# Tuning a Minibinder Against a Roadblock/LAMTOR2 Domain Protein

The target is a Roadblock/LAMTOR2 domain-containing protein from Myxococcota.

Target sequence: MEGSLDRQLSAERPTERRAGRRDDTLGALGELLDSVRNDGEFQALAVADPTGVLVAGAGAYADCEELAALAPLVARRAANDTIPTRLDVVTRKMEVRRLIIDGIEVLLCGQGGETDALRRAAAGCARILGARRR

Starting binder, the first incumbent: DPVEEVREVIDEFLERAEKFEDPEELREFSEKMRERLDRFAEEFPGNPEAQRQLRSFSIAIRVLDQ

Structure prediction before any mutation:
């Protein structure tokens, strides 16, 4: 279920690429998201690539897929009073943070939950994605 | 590169979709973009990453159409 982030991880480090290293990164993201989802009381929490493909998630899989798919729209939103009300309604409780770590762009998105917890998730994502180069 | 081509189509959709104020215009645009992505899927049937991007985009369109 990985998307273009999986390709980015693979393409940038061919001599250092190992299946175990990539799996460790995705596993670490999943564990981070599970922990933050519980602490921050999110209904769902997801990391997506910039095109909306789910990379890692916590909560029901279908909820994570929808969060990921909508994340690019939320991240690019202009002033809401000129955007169709359908988009505003379906994204009202979503928060999306764009993260760029060593050239890897991801969208961290949460449904419902606490802003401080989303910030902790962002810091964790940065540590995990940054560490893969070490 | 099929993955980059799908990404460019998705980026174009996202950029224009947020500017539509009329729900009917958004629905018509979404349908045209779905048809365009279906053509991309036919061009790259053996590319799993492109297929995942198409699936994700289809989910977003369905949510917006509800």
């Amino acid at each position: 279920m990985e998307g273009s982030l999986d390709r980015q991880l693979s393409a940038e480090r061919p001599t250092e690429r190992r299946a175990g290293r990539r799996d460790d990164t995705l596993g670490a993201l999943g564990e981070l998201l599970d922990s933050v989802r519980n602490d921050g009381e999110f209904q769902a929490l997801a990391v997506a690539d910039p095109t909306g493909v789910l990379v890692a998630g916590a909560g029901a899989y279908a909820d994570c897929e929808e969060l990921a798919a909508l994340a690019p729209l939320v991240a690019r939103r202009a002033a809401n009073d000129t955007i169709p009300t359908r988009l505003d309604v379906v994204t009202r409780k979503m928060e999306v943070r764009r993260l760029i770590i060593d050239g890897i762009e991801v969208l961290l998105c949460g449904q419902g939950g606490e802003t401080d917890a989303l910030r902790r998730a962002a810091a964790g994502c940065a540590r995990i994605l940054g560490a893969r180069r070490r | 590169d099929p993955v980059e081509e799908v990404r460019e189509v998705i980026d174009e959709f996202l950029e224009r979709a947020e500017k539509f104020e009329d729900p009917e215009e958004l629905r018509e645009f979404s349908e045209k973009m779905r048809e365009r992505l279906d053509r991309f899927a036919e061009e790259f049937p053996g590319n799993p990453e492109a297929q995942r991007q198409l699936r994700s985009f289809s989910i977003a369109i369905r949510v917006l159409d509800q």

Everything said here about structure or binding comes from computed predictions, not from laboratory measurement.

## Helix 3, opposite A69

The first mutant carried A60->P in the binder's third helix. If A60->P went ahead, the model predicted, the incumbent would be by far the better binder of the target. A60 had rested against the target's A69, while P60 gave no pose that could be trusted. Proline fits poorly inside a helix, which probably accounts for the large drop. The incumbent kept its alanine.

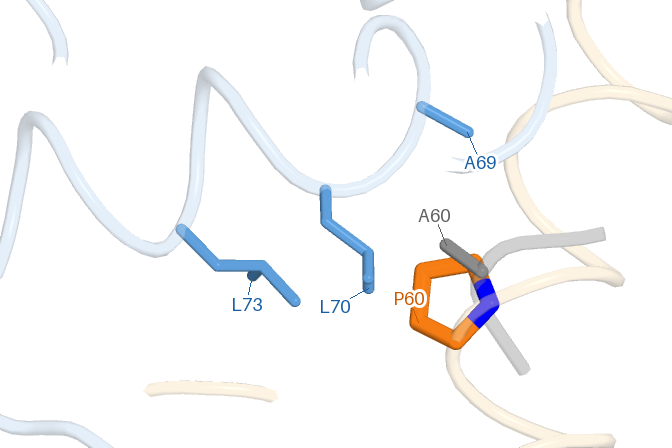
Close-up of A60->P, with the old side chain in gray, the new one in orange and the target's A69, L70 and L73 in blue. Dashes in these pictures mark polar contacts in a single prediction; some don't hold up in repeat predictions, and the text doesn't count them.

## The loop and helix 1

Next came E21->D, in the loop after the binder's first helix. I'd call E21->D neutral for predicted binding to the target. E21 had made only a slight contact with the target's P84, and D21 made no steady one. Elsewhere, the binder's E18 gained a salt bridge with the target's R76. The change kept the negative charge and gave up little, which may be why the ranking hardly moved. The incumbent was retained.

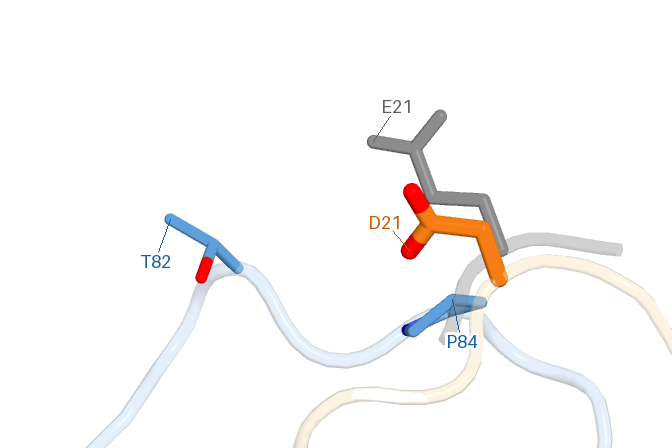
Close-up of E21->D beside the target's T82 and P84.

The third mutant joined two neighbors on helix 1, L14->M/E15->Y. In the L14->M/E15->Y variant, predicted recognition of the target was about equal to that of the incumbent. L14 had nestled against the target's P72, L73 and R76; M14 held on to L73 alone. E15 had grazed R76, and Y15 found no lasting partner. The binder's L64 also lost its contact with L73. These losses would suggest a weaker design, so the contacts don't explain the level result. Neither change was carried forward.

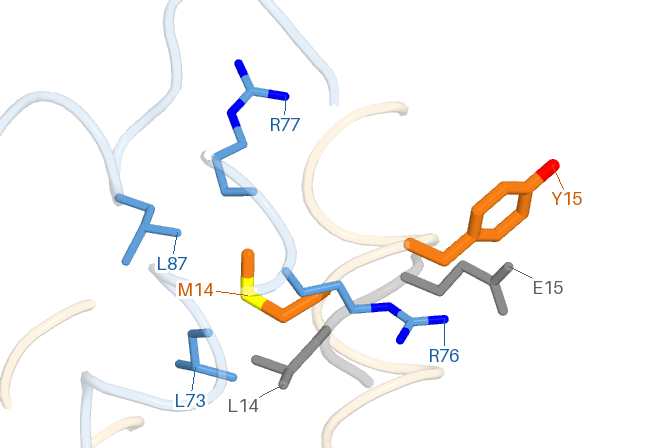
Close-up of L14->M/E15->Y, with the old binder laid onto the new pose, near the target's L73, R76, R77 and L87.

## Along helix 3

Q53->H sat near the start of the binder's third helix. Q53->H within the binding region was predicted to have a neutral influence on binding to the target. Q53 had lain against the target's T51. H53 stayed there, added a hydrogen bond to T51 and reached V53 as well. In exchange, the binder's D11 lost its salt bridge with R76, and L64 lost its contact with L73. Gains and losses may simply have offset each other. The incumbent stood.

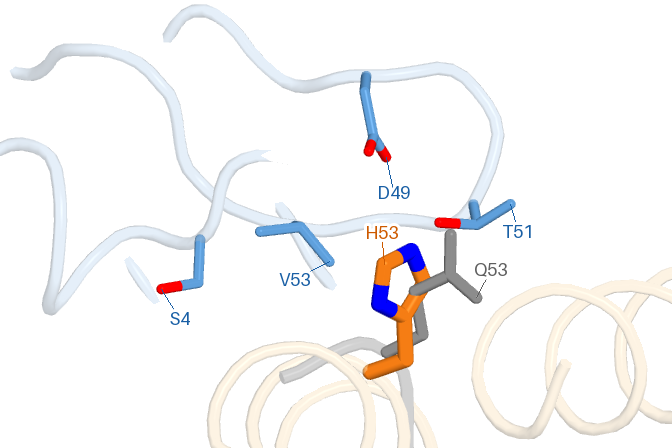
Close-up of Q53->H near the target's S4, D49, T51 and V53.

The fifth mutant paired A17->L on helix 1 with A60->S on helix 3. With A17->L/A60->S in place, the binder was predicted to roughly match the incumbent. Residue 17 had no steady target contact before or after. S60 remained against the target's A69, as A60 had, and the binder's L64 gained a contact with R86. Serine is only a little larger than alanine, so it probably fits the same space. The incumbent again went forward unchanged.

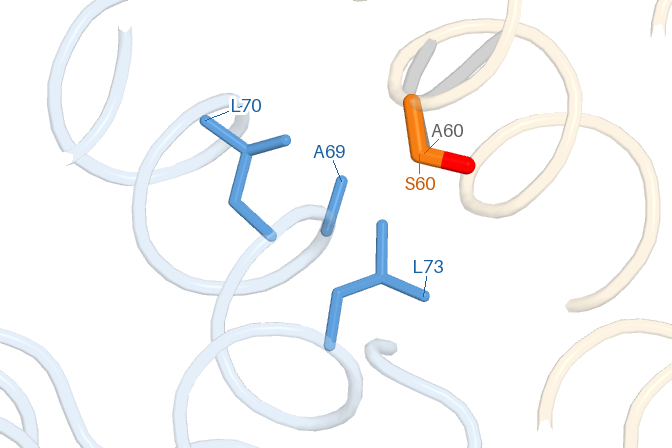
Close-up of A60->S facing the target's A69, L70 and L73.

Then two helix 3 positions changed together, E49->K/I59->N. For the E49->K/I59->N variant, we'd expect binding to be weaker than the incumbent's. E49 had hydrogen-bonded to the backbone of the target's S4, and I59 had covered E65, E66 and A69. Neither K49 nor N59 settled into a reliable pose. Asparagine is polar where isoleucine was greasy, a likely handicap beside A69, but the pair doesn't show which change did the harm. Both were dropped.

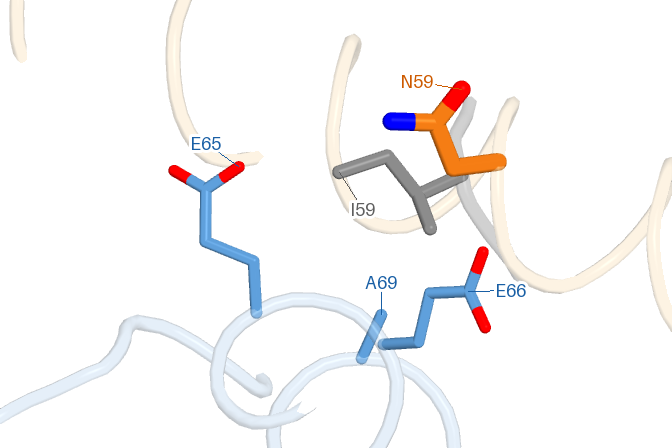
Close-up of I59->N near the target's E65, E66 and A69.

R55->H tested a charged contact on the same helix. If R55->H went ahead, the incumbent was predicted to be matched, more or less, as a binder of the target. R55 had formed a salt bridge with the target's E65; H55 made a hydrogen bond to that same residue. Keeping a polar partner for E65 may have been enough to hold the ranking steady. The incumbent kept its arginine.

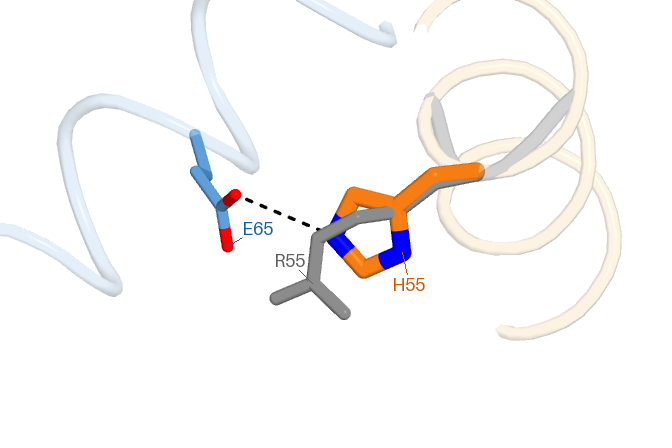
Close-up of R55->H and its partner on the target, E65.

The next mutant returned to the start of helix 3 with E49->Q/Q53->M. I'd call E49->Q/Q53->M a winner for predicted binding to the target. Q49 gave up the hydrogen bond to S4's backbone and only brushed the target's D49. M53 kept T51 and added V53. The binder's E18 gained a hydrogen bond to N80, while D11 lost its salt bridge with R76. A nonpolar methionine plausibly suits V53 better than glutamine did, though the two changes were never separated. This mutant became the new incumbent, with Q49 and M53.

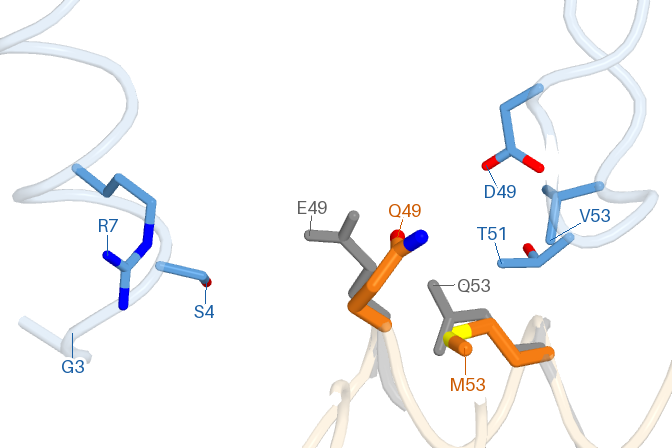
Close-up of E49->Q/Q53->M near the target's G3, S4, R7, D49, T51 and V53.

A60->I was then tried on that new background. In the A60->I variant, predicted recognition of the target was poorer than in the incumbent. A60 had sat snugly on the target's A69; I60 made only glancing contact with A69, L70, L73 and L87. The binder gained a D11 salt bridge with R76, a Q49 hydrogen bond to T51 and an S56 contact with A69. It lost L14's contact with R76, E18's hydrogen bond to N80 and S56's contact with V53. Isoleucine is probably too bulky here. A60 stayed.

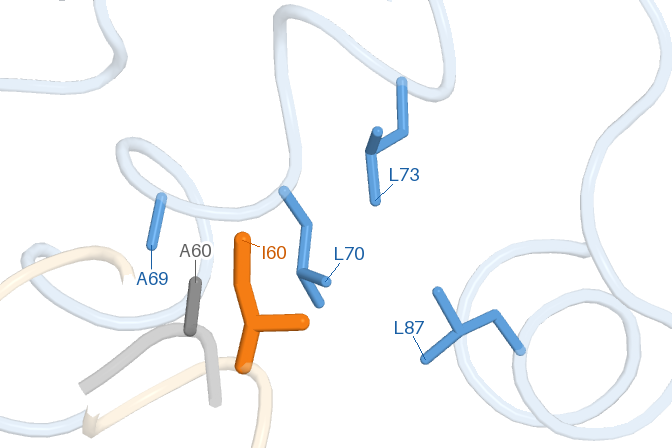
Close-up of A60->I near the target's A69, L70, L73 and L87.

## Helix 1 beside R76

E15->V removed a negative charge from helix 1. E15->V within the binding region was predicted to have a neutral influence on binding to the target. Both E15 and V15 made only a marginal contact with the target's R76, and the binder's E18 moved against R76 as well. With so little contact at stake, a small effect is unsurprising. The incumbent was unchanged.

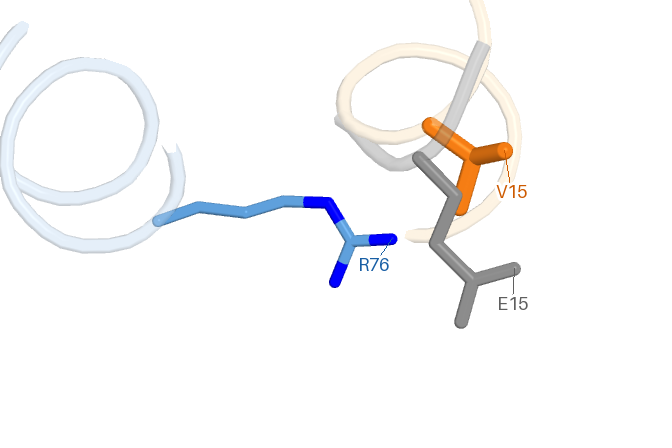
Close-up of E15->V beside the target's R76.

## Helices 2 and 3 at the rim

L26->E/R52->Y combined a helix 2 position with one on helix 3. With L26->E/R52->Y in place, the binder was predicted to underperform the incumbent. L26 had no steady target contact, and E26 lightly touched the target's R86. R52 had rested on V53; Y52 kept that contact and added G3. Meanwhile the binder's R27 came close to R86, and S56 lost V53. Two positive charges near each other may have hurt, but the separate effects of the changes are unknown. Neither was adopted.

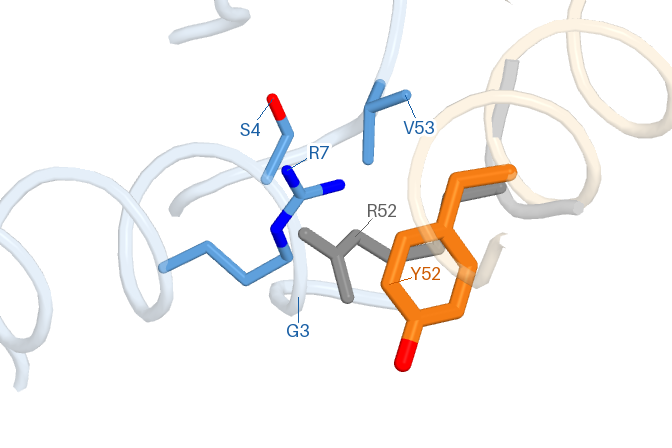
Close-up of R52->Y near the target's G3, S4, R7 and V53.

S56->A/A60->W changed two helix 3 residues that face the target. For the S56->A/A60->W variant, we'd expect binding to be weaker than the incumbent's. S56 had hydrogen-bonded to the backbone of the target's G52 and touched V53. A56 touched both but lost the hydrogen bond, which alanine's side chain cannot make. W60 covered A69, L70 and L73, and the binder's L26 gained P84. More contact, then, did not bring a better ranking, and the pair leaves the blame unassigned. The incumbent kept S56 and A60.

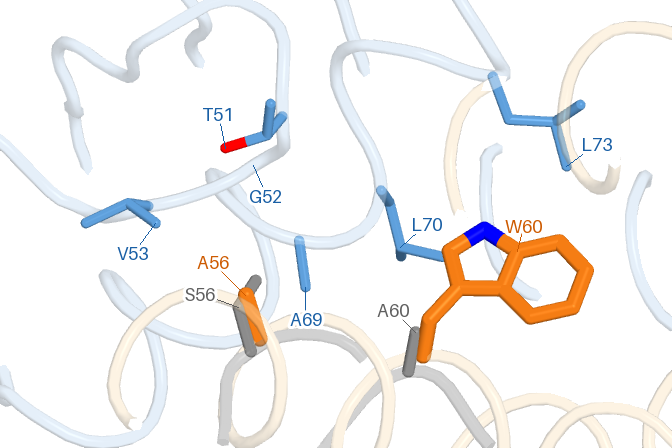
Close-up of S56->A/A60->W near the target's T51, G52, V53, A69, L70 and L73.

## Helix 1 at L14

L14->Y/M53->L changed one residue on each of two helices. If L14->Y/M53->L went ahead, the incumbent was predicted to remain the better binder of the target. Y14 kept L14's contacts with the target's P72, L73 and R76 and added a hydrogen bond to the backbone of A69. L53 touched T51 and V53 just as M53 had. On contacts alone the mutant looks no poorer, so its lower ranking goes unexplained. L14 and M53 stayed.

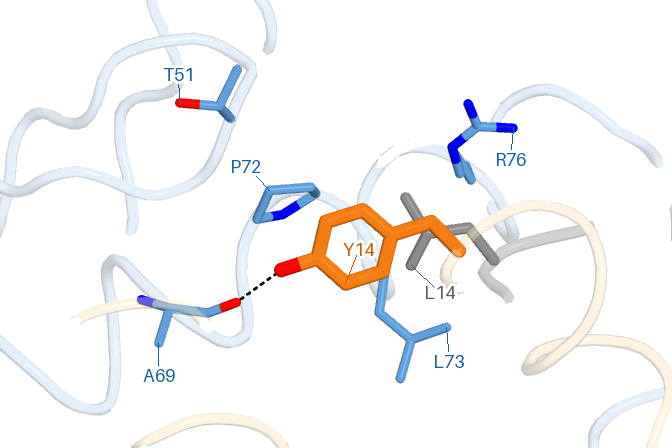
Close-up of L14->Y near the target's T51, A69, P72, L73 and R76.

L14->M came back, this time as L14->M/R62->Y. I'd call L14->M/R62->Y a loser for predicted binding to the target. M14 held the same three target residues as L14, and residue 62 had no steady contact before or after. The visible loss was the binder's E18 hydrogen bond to N80, which seems a thin explanation by itself. The incumbent carried on.

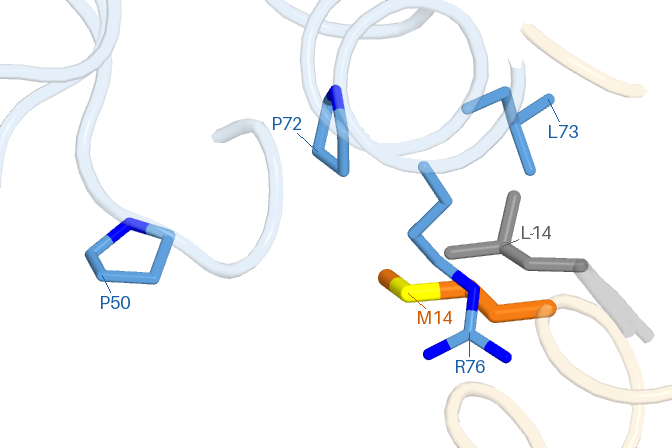
Close-up of L14->M near the target's P50, P72, L73 and R76.

## Helix 2 beside P84, T85 and R86

P23->D lay at the beginning of the binder's second helix. In the P23->D variant, predicted recognition of the target was far improved over the incumbent. P23 had no steady target contact. D23 hydrogen-bonded to the backbone of the target's T85 and R86 and rested against T85, while the binder's L26 gained P84. E18's hydrogen bond to N80 was lost, as was one from Q66's backbone to R86. Proline's side chain cannot hydrogen-bond and aspartate's can, which probably explains much of the gain. As the only change, P23->D earns the credit, and its mutant became the incumbent.

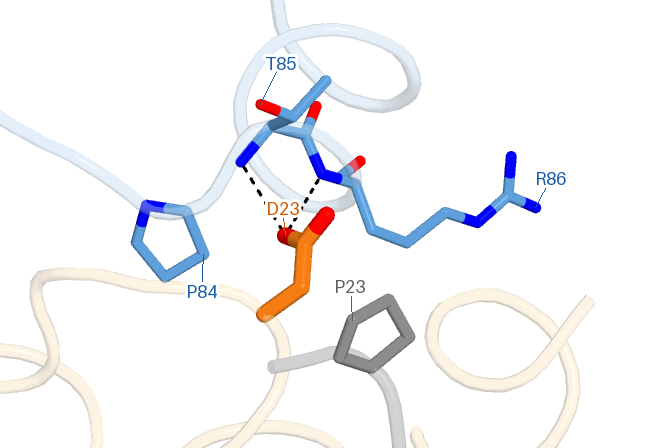
Close-up of P23->D near the target's P84, T85 and R86.

L26->V/V63->L followed, on helices 2 and 3. L26->V/V63->L within the binding region was predicted to favor binding to the target. V26 kept L26's contact with the target's P84 and added R86. V63 had touched E66 and V90, with a backbone hydrogen bond to R86; L63 touched E66 and L70 instead. The binder's R62 gained a salt bridge with E66, L64 regained L73, and Q66's backbone bonded to R86 again. Leucine's larger greasy side chain may suit L70, but the credit belongs to the pair. This mutant became the incumbent.

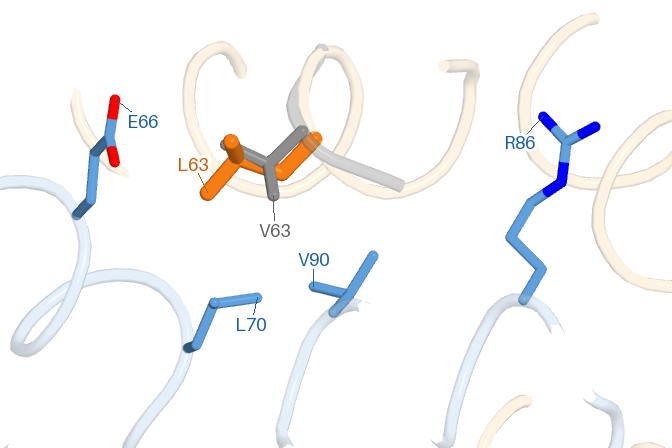
Close-up of V63->L near the target's E66, L70, R86 and V90.

I10->K/A60->I paired a helix 1 change with one already tried on helix 3. With I10->K/A60->I in place, the binder was predicted to underperform the incumbent. I10 had skimmed the target's T51, whereas K10 hydrogen-bonded to T51's backbone. I60 remained on A69, but the whole pose shifted. D23 gained a salt bridge with R86 and L64 reached P84, yet L14 lost P72 and R76, and E18 lost its salt bridge with R76. Isoleucine's bulk may again have been a problem, though I10->K could have contributed. Both changes were set aside.

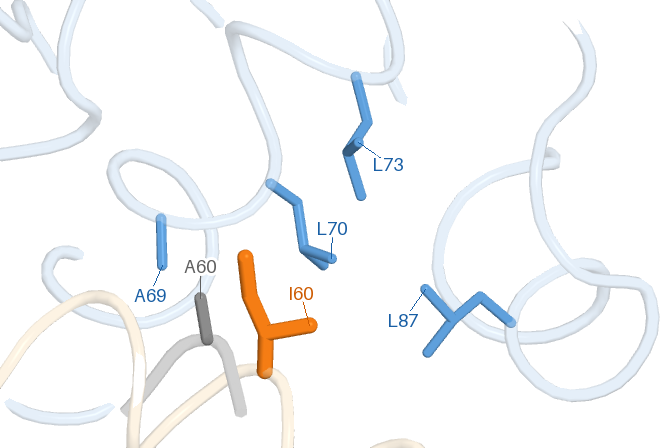
Close-up of A60->I, from the I10->K/A60->I mutant, near the target's A69, L70, L73 and L87.

## The design that remained

The best-ranked design was the incumbent carrying P23->D, L26->V, E49->Q, Q53->M and V63->L. It was predicted to bind far better than the starting binder.

Final binder sequence: DPVEEVREVIDEFLERAEKFEDDEEVREFSEKMRERLDRFAEEFPGNPQAQRMLRSFSIAIRLLDQ

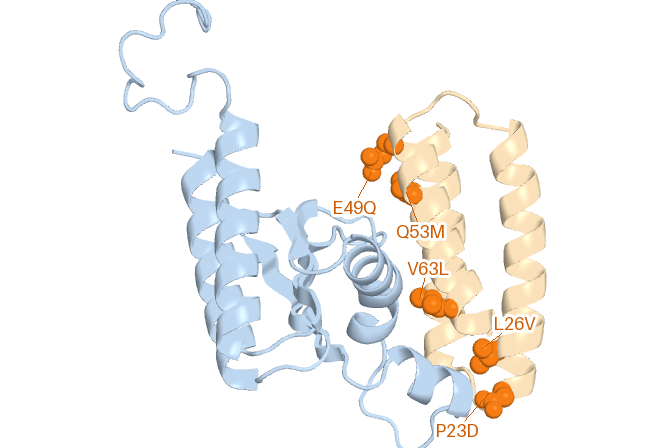
The whole final complex, with the target in pale blue, the binder in pale orange and the side chains that differ from the start as orange spheres.

## What this target wants from a binder

The predictions favor a small side chain at binder position 60, against the target's A69. Alanine served best and serine, tested in a pair, was tolerated; isoleucine and tryptophan ranked worse, and proline far worse. The clearest single gain came from aspartate at 23, whose side chain can hydrogen-bond to the backbone of T85 and R86.

Around these, the predictions favor greasy side chains: leucine at 14 against P72 and L73, isoleucine at 59 beside A69, valine at 26 near P84, and leucine at 63 near L70. Methionine at 53 suits T51 and V53. These preferences are less certain, because the supporting changes came in pairs. Serine at 56, bonded to G52's backbone, also looks worth keeping, with the same doubt.

For charge, position 55 needs a polar partner for E65, and either arginine or histidine will do. E18 and R62 can pair with R76 and E66, though E18 was never varied. Positions 15 and 21 appear forgiving.

What to avoid is bulk at 60, proline within helix 3 and, more tentatively, a polar residue at 59 or added positive charge near R86. Extra contacts alone are a poor guide: several mutants gained them and still ranked lower.